Biochemist: The target is a GCN5-related N-acetyltransferase from Petrotoga, possibly just one domain of it. Its sequence is: MGKYFKKVVGEKCFLSPVNPDDFEKYTEWLNDPEISENMMVEDNIISLLKEKDILEKMAKGNDVFFAIVDLETEELIGNCGLHDINRINQSAVLGIFIGNREYLSKGYGTQAIKLLLNYGFNVLNLNNIMLEVFEYNKRAIRSYQKAGFKEIGRRRQAKFFKNNRYDIIFMDILREEFLEIKDGKGAIG

The starting design, a 65-residue minibinder, is: MKIEGLRILKDLVRRRIRSRRVDPFFALVVLSLVKNNSEKLREEAEEVREELYRKFGGSFPPSED

Predicted structure:
């Protein structure tokens, strides 16, 4: 009956299909001046990737997005999802966005990430999930590390922000690594 | 009512993409919402999604979270 469906349940939050009735909240978040720190990425290489674009469309699976919802209050916290899903290579890119600032730095993001990884590895049978994060976003990096992500590389000085240049950090996690953490619990060190 | 809200969301996120003042992952969420909940707007949402990838190069690091 409710606005949300408990698709994947954790201790503090659950993942629900995105509900269009939340459009007013999403409008609010889109208009939040803290939301859209645009960082210029040269995107004009698309013409060189015309053949790659066709191959990517053939390899892509459907994107999967969820609402992150407080288990107790059913308050909307944010969104997370897996995009650029490649069913052949069993890979995807993880994204997460905490729009309700009252939930920042309280472990909800980390729990949502872990729930999403469990969905990706066990329901979608993925093997590798990766993400990108700006070097200056220490909170996000720590959350990803707590969920078991490891740094695999950097695009050096690829982000210009507040008169400084920062790396874009690439992180990933393998299915077997995630399952070891879940079974061992203390493997994150 | 909901269709009107979805059209507003699509137009707003497109403007934010063009000005490069949006979290690109969140833009994907909004566009997916529009696409999955309006057949009338589905093709337009996909066009905006392609514009997002063109503007951001397929790299979507979170800006603050």
């Amino acid at each position: 009956m409710g606005k949300y469906f408990k698709k994947v349940v954790g201790e503090k939050c659950f993942l629900s299909p995105v509900n269009p009735d939340d459009f007013e909240k999403y409008t609010e978040w889109l208009n939040d001046p803290e939301i859209s720190e645009n960082m210029m990425v040269e995107d004009n290489i698309i013409s060189l990737l015309k053949e790659k674009d066709i191959l990517e469309k053939m390899a892509k699976g459907n994107d999967v997005f969820f609402a992150i919802v407080d288990l107790e209050t059913e308050e909307l916290i944010g969104n997370c999802g897996l995009h650029d899903i490649n069913r052949i290579n069993q890979s995807a890119v993880l994204g997460i966005f905490i729009g309700n600032r009252e939930y920042l730095s309280k472990g909800y993001g980390t729990q949502a990430i872990k729930l999403l990884l469990n969905y990706g590895f066990n329901v979608l049978n993925l093997n590798n999930i990766m993400l990108e994060v700006f070097e200056y976003n220490k909170r996000a990096i720590r959350s990803y590390q707590k969920a078991g992500f490891k740094e695999i590389g950097r695009r050096r000085q690829a982000k210009f922000f507040k008169n400084n240049r920062y790396d874009i950090i690439f992180m990933d996690i393998l299915r077997e690594e995630f399952l070891e953490i879940k079974d061992g619990k203390g493997a994150i060190g | 009512m909901k269709i009107e809200g979805l059209r507003i969301l699509k137009d707003l996120v497109r403007r934010r993409i063009r000005s490069r003042r949006v979290d690109p992952f969140f833009a994907l969420v909004v566009l997916s919402l529009v696409k999955n909940n309006s057949e009338k707007l589905r093709e337009e949402a996909e066009e905006v999604r392609e514009e997002l990838y063109r503007k951001f190069g397929g790299s979507f690091p979170p800006s603050e979270d």

Where does it sit?

Structural biologist: Its first helix lies against the target's helical F23, Y26, T27 and L30. Its second reaches strands carrying the target's F65, N79, H83 and F97, while its third helix and tail run past the target's D63 and D84 toward E132 and Y144. Every structure and binding effect here is computed rather than measured.

Biochemist: Each candidate is compared with the parent, meaning the best design so far. Does F25N strengthen binding?

Structural biologist: No, predicted binding gets weaker. The binder's F25, on the second helix, rests against the target's F65, N79, C80, G81, H83, G95, I96 and F97. With asparagine, the binder cannot be placed reliably. The target's glycines probably leave room for a broad ring, which a small polar amide cannot replace. The starting design remains the parent.

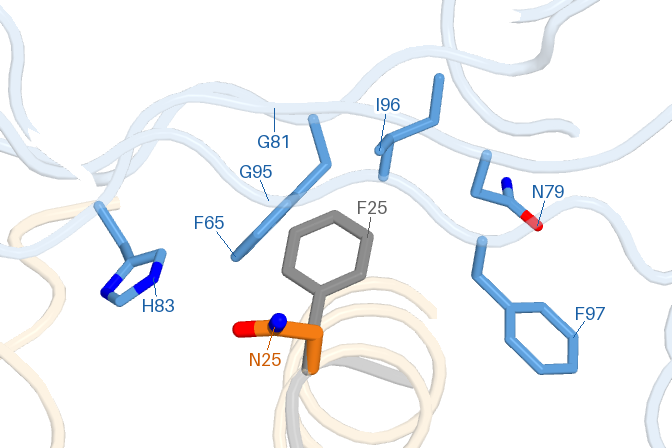
F25N overlaid on the parent's pose, with the old side chain gray, the new one orange, and target residues including F65, H83 and F97 blue. The close-ups each come from a single predicted structure, whose polar contacts are dashed; a bond that most other predictions lack is treated as absent in the text.

Biochemist: Would R16K with D65I make a stronger or a weaker candidate?

Structural biologist: Much stronger, the prediction suggests. In the first helix, the binder's R16 hydrogen-bonds to the backbone of the target's L30, which lysine only brushes. At the binder's tail end, D65 makes little contact, whereas isoleucine nestles among the target's I96, I98, A140, S143 and Y144. The binder's R21 also meets the target's S36, and its R54 gains a salt bridge to the target's E51. Replacing a charge with hydrocarbon beside a largely nonpolar patch is a plausible explanation, though neither mutation is tested alone. Both carry forward.

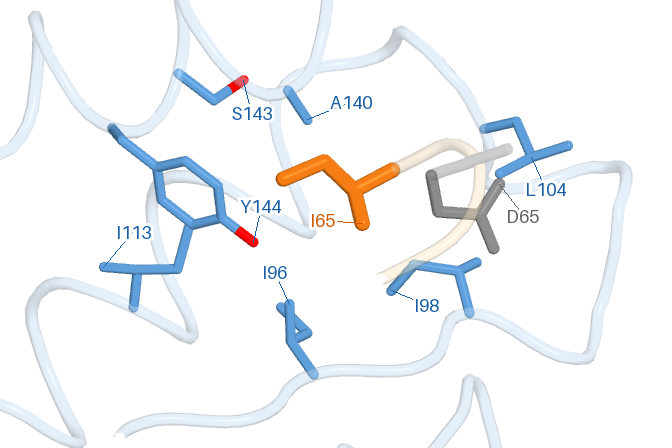
D65I with target residues including I96, I98, A140 and Y144.

Biochemist: Is L9F with F26V expected to enhance or reduce affinity?

Structural biologist: It is expected to reduce it greatly. The binder's L9, in the first helix, touches the target's F23, Y26 and T27; its F26, in the second, touches the target's Y26, W29, L30 and F97. No dependable arrangement emerges for this candidate. Phenylalanine might crowd the first site and valine underfill the second, but their effects can't be separated.

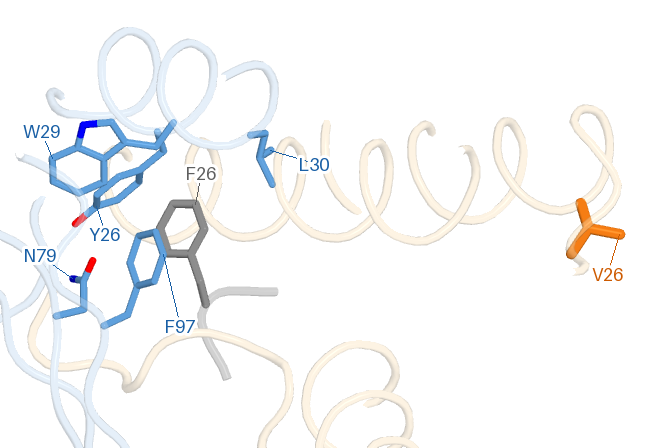
F26V overlaid on the parent's pose beside the target's Y26, W29, L30 and F97.

Biochemist: Does R21N with E50A tighten binding?

Structural biologist: No, modelled binding weakens. Binder loop position 21 touches the target's S36 before and after, and position 50, in the third helix, stays against the target's M58. Both mutations remove a charge, but the contacts don't explain the decline.

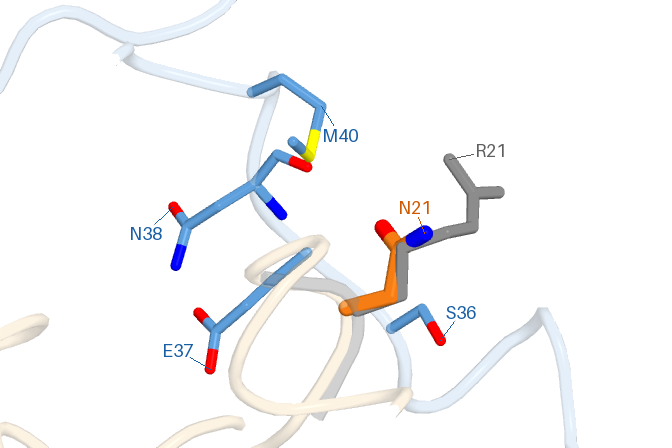
R21N near the target's S36, E37, N38 and M40.

Biochemist: Would a candidate with D23L and F26M be stronger or weaker?

Structural biologist: Far weaker, by prediction. The binder's loop residue D23 lies against the target's M39 and F97, and its F26 occupies the aromatic patch around the target's W29. After mutation, the binder's placement is uncertain. Flexible methionine may be a poor substitute for a flat ring, and aspartate may help start the second helix; either loss could matter.

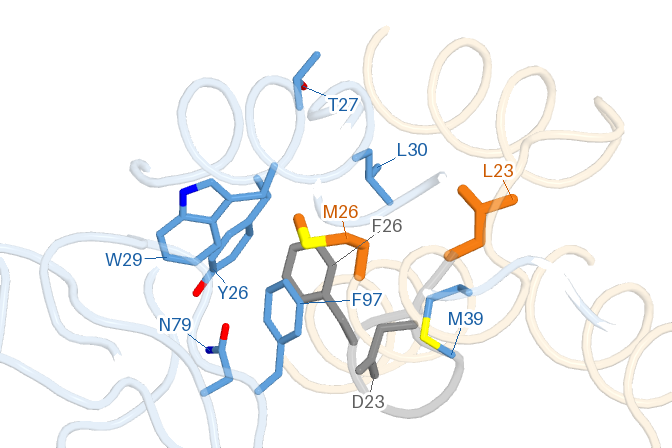
F26M and D23L overlaid on the parent's pose near the target's Y26, W29, M39 and F97.

Biochemist: Should we expect Y53W to raise or lower affinity?

Structural biologist: We should expect it to fall sharply. The binder's Y53, on the third helix, leans on the target's M58 and hydrogen-bonds to its D84. Tryptophan keeps M58 and adds the target's I54, while the binder's R49 also meets M58, but the D84 bond disappears. Extra nonpolar contact apparently cannot make up for the tyrosine hydroxyl.

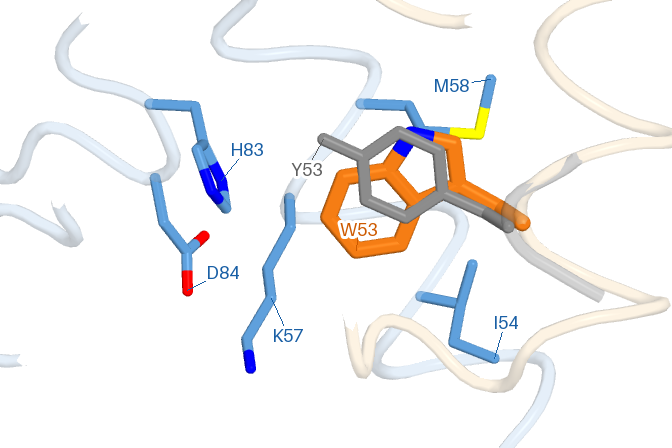
Y53W with the target's I54, M58 and D84.

Biochemist: Does F26K strengthen binding?

Structural biologist: No, computed binding gets much weaker. The ring that sits among the target's Y26, W29, L30 and F97 is gone, and no trustworthy pose remains. Burying lysine's charge there would probably be costly. This mutation isolates binder position 26, and a preference for phenylalanine also fits the valine and methionine candidates.

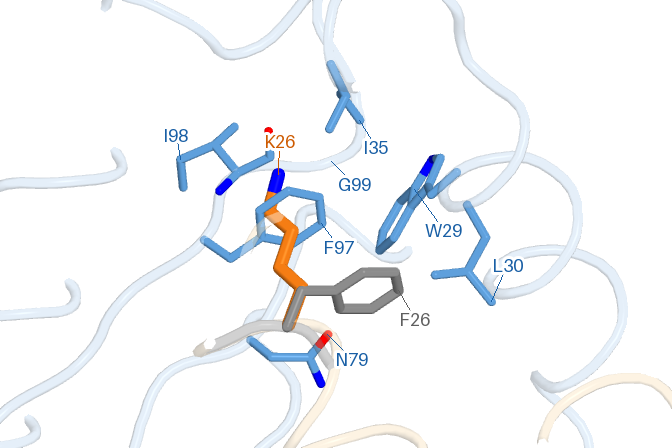
F26K overlaid on the parent's pose near the target's W29, L30 and F97.

Biochemist: Would F25I give a stronger or a weaker candidate?

Structural biologist: Much weaker, the prediction indicates. Phenylalanine spreads across the target's strands around G81 and G95, whereas the isoleucine candidate has no reliable placement from which to read contacts. Taken with asparagine, this suggests that being hydrophobic isn't enough: the site seems to suit the ring's reach and flatness.

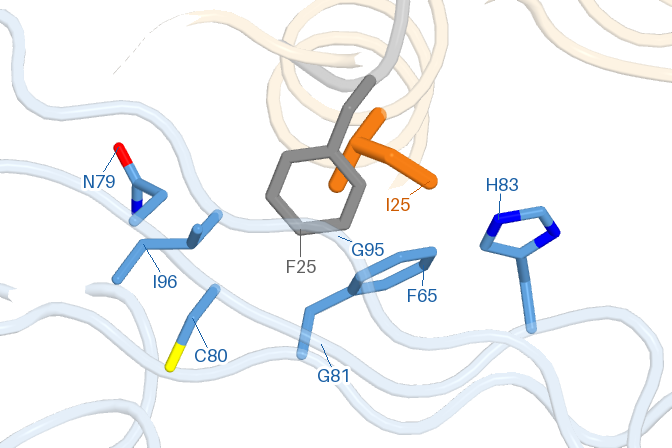
F25I with target residues including F65, G81, H83 and G95.

Biochemist: Is P62S expected to be affinity-enhancing or affinity-reducing?

Structural biologist: It is expected to be enhancing. In the binder's tail, proline touches the target's Y144 and makes a backbone hydrogen bond to its N137. Serine keeps the Y144 contact and trades the N137 bond for hydrogen bonds to Y144 and, backbone to backbone, the target's E132. The binder's P61 also reaches the target's I168. Serine offers a hydroxyl and a backbone NH, both absent in proline, which may explain the gain. P62S joins the parent.

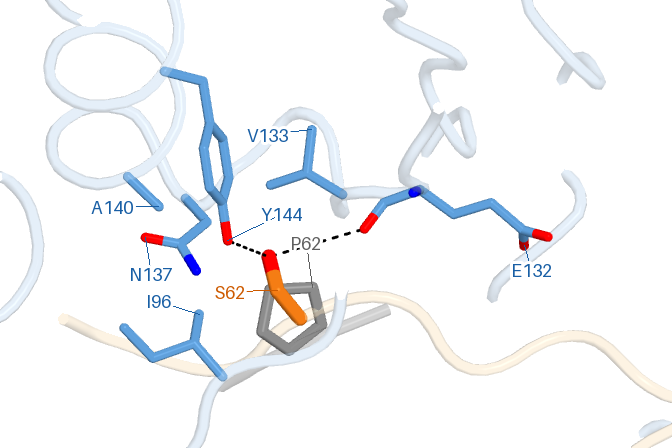
P62S beside the target's E132, N137 and Y144.

Biochemist: Does V22L improve binding?

Structural biologist: No, predicted binding declines. The binder's loop residue V22 only grazes the target's L30 and M39, and leucine similarly skims its I35 and M39. Meanwhile, the binder's F25 loses contact with the target's N79, so the larger side chain may disturb nearby packing.

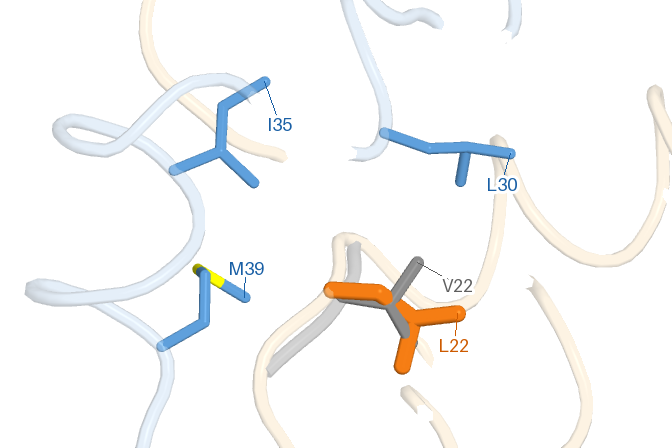
V22L near the target's L30, I35 and M39.

Biochemist: And would V22M be stronger or weaker?

Structural biologist: Weaker, as modelled. Methionine hardly reaches the target's S36 and M39. The binder's K16 gains a hydrogen bond to the target's N31, and its F56 meets the target's V41, but its F25 again loses the target's N79. Both longer replacements may shift how the second helix sits.

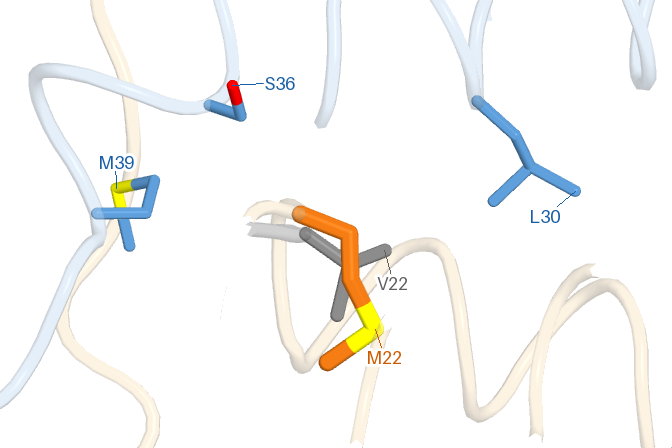
V22M near the target's L30, S36 and M39.

Biochemist: Is L28Q with V29H expected to enhance or reduce affinity?

Structural biologist: A large reduction is expected. Both lie on the binder's second helix. L28 touches the target's F65 and H83, but glutamine keeps only F65. Histidine retains valine's contacts with the target's F65 and N79, adding its V18 and a hydrogen bond to N79. However, the binder's F25 loses the target's N79 and G81, and its E64 loses a salt bridge to the target's R101. The polar pair may unsettle the packing around F25, though neither can be blamed alone.

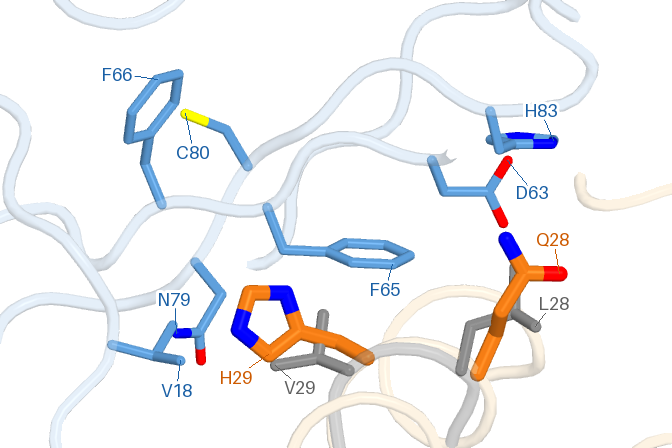
V29H and L28Q with the target's V18, F65, N79 and H83.

Biochemist: Does G5H strengthen binding?

Structural biologist: Yes, it strengthens predicted binding. Glycine in the binder's first helix scarcely reaches the target's F23, while histidine rests against it. Added ring-to-ring contact is a likely reason, and replacing flexible glycine may also steady the helix. G5H carries forward.

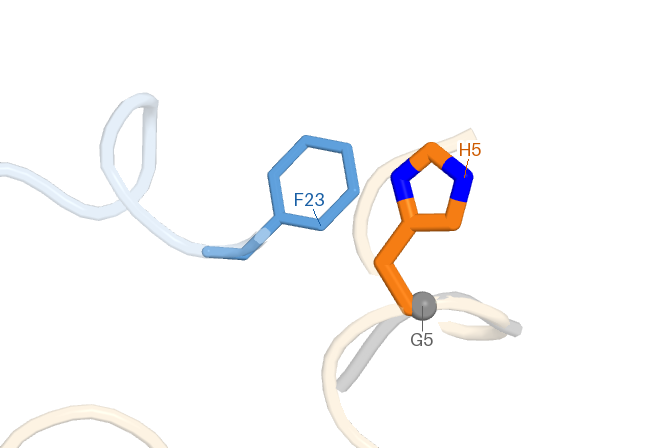
G5H beside the target's F23.

Biochemist: Would F56Y make a stronger or a weaker candidate?

Structural biologist: Neither; predicted binding is about the same. The binder's F56, in the third helix, only brushes the target's M39 and N44, and tyrosine just brushes N44. The added hydroxyl seems to have little to engage. The parent keeps phenylalanine.

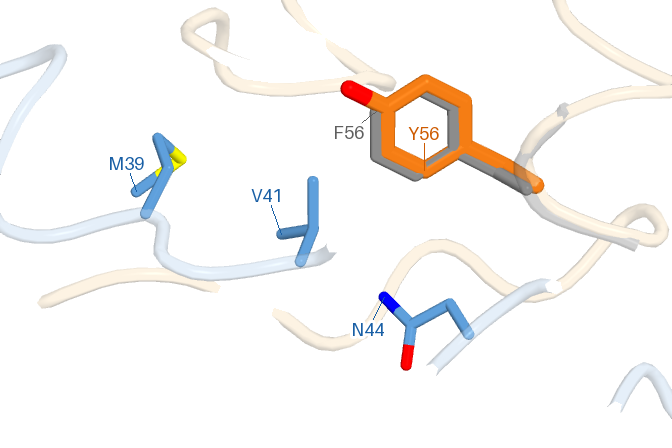
F56Y near the target's M39, V41 and N44.

Biochemist: Should L28V with R49K raise or lower affinity?

Structural biologist: It is expected to lower it. Valine, like glutamine earlier, keeps the target's F65 but loses its H83. In the third helix, lysine preserves arginine's salt bridge to the target's D63, but touches its M58 without the hydrogen bond to that residue's backbone. The binder's E50 gains the target's L55, while its R20 loses the target's V41. Shorter reach at either mutated position could be responsible.

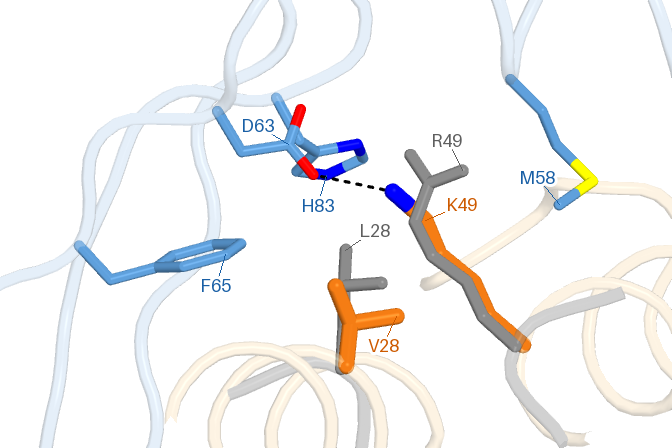
R49K and L28V with the target's M58, D63, F65 and H83.

Biochemist: Does V13L tighten binding?

Structural biologist: No, computed binding weakens. Either side chain at this first-helix position touches the target's L30. Farther away, the binder's Y53 and S62 lose their packing against the target's K57 and Y144, respectively. Extra bulk may nudge the whole binder, although the local contact offers no explanation.

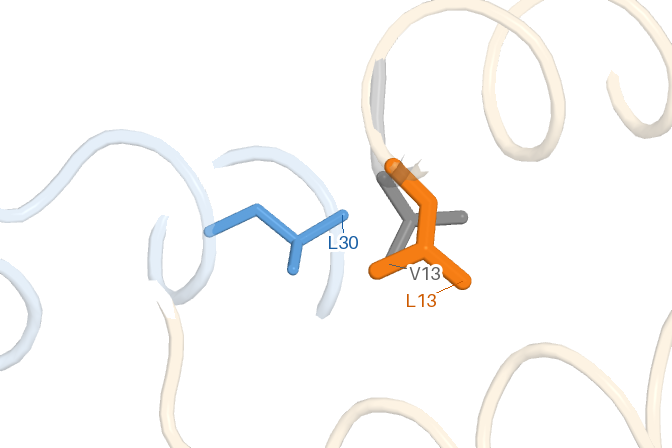
V13L beside the target's L30.

Biochemist: Would the P61Y candidate be stronger or weaker?

Structural biologist: Far weaker, according to the prediction. The binder's P61 fits against the target's E132, V133, F134 and I168; with tyrosine, the complex has no convincing arrangement. Compact, rigid proline probably shapes the tail to fit a space that a large ring would crowd.

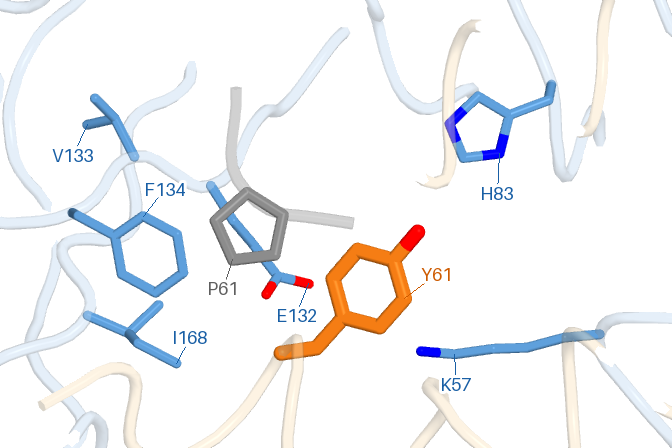
P61Y overlaid on the parent's pose near the target's E132, V133, F134 and I168.

Biochemist: Is R54V with S59A expected to enhance or reduce affinity?

Structural biologist: It is expected to reduce it substantially. Valine removes the third helix's salt bridge to the target's E51, and alanine removes a tail hydrogen bond to its E132. The binder's Y53 also loses the target's K57. In return, the binder's E50 touches the target's L55, and its F60 backbone hydrogen-bonds to the target's E132. The lost polar interactions probably outweigh these gains, but each mutation's share is unknown.

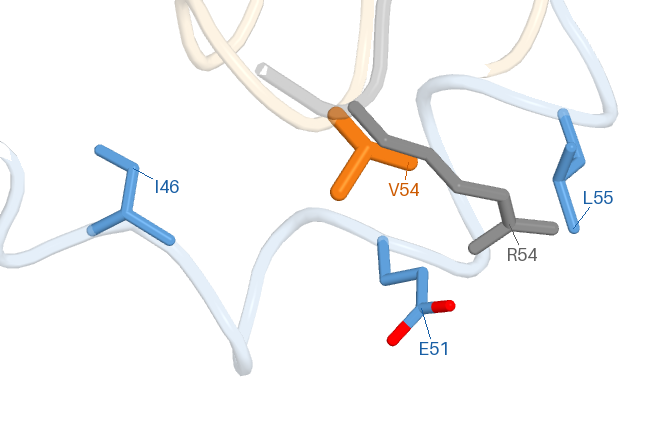
R54V near the target's I46, E51 and L55.

Biochemist: Which candidate ranks best overall?

Structural biologist: The one carrying G5H, R16K, P62S and D65I. It has a confidently modelled interface and is predicted to bind far better than the start. Its sequence is: MKIEHLRILKDLVRRKIRSRRVDPFFALVVLSLVKNNSEKLREEAEEVREELYRKFGGSFPSSEI

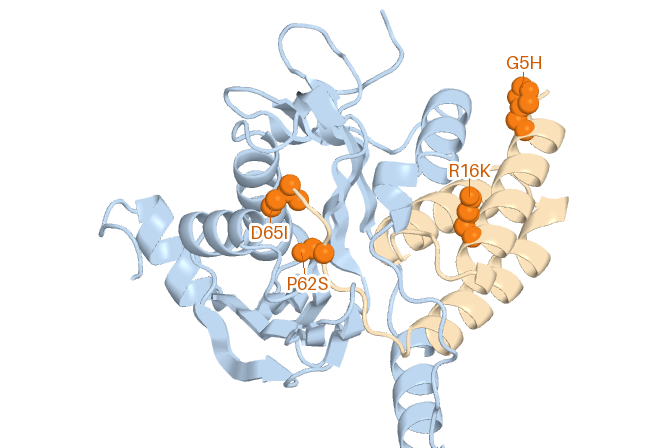
The whole final complex, with the target pale blue, the binder pale orange and side chains that differ from the start as orange spheres.

Biochemist: So what does this target want from a binder?

Structural biologist: The predictions favor a nonpolar second helix, with phenylalanine at binder position 25 over the target's strands and at 26 in its aromatic patch. Leucine at 28 and valine at 29 accompany them, though that evidence comes from paired mutations. The first helix does better with histidine at 5, reaching the target's F23.

Around this core, they favor specific polar partners: the binder's Y53 with the target's D84 and, less certainly, its R49, R54 and S59 with the target's D63, E51 and E132. The tail suits proline at 61, hydrogen-bonding serine at 62 and probably a hydrophobic residue at 65, which arrives together with lysine at 16.

They disfavor replacing either central phenylalanine with the smaller, flexible or charged residues tried, lengthening the valines at 13 and 22, putting a bulky ring at 61, and trading the hydrogen bond at 53 for more nonpolar surface.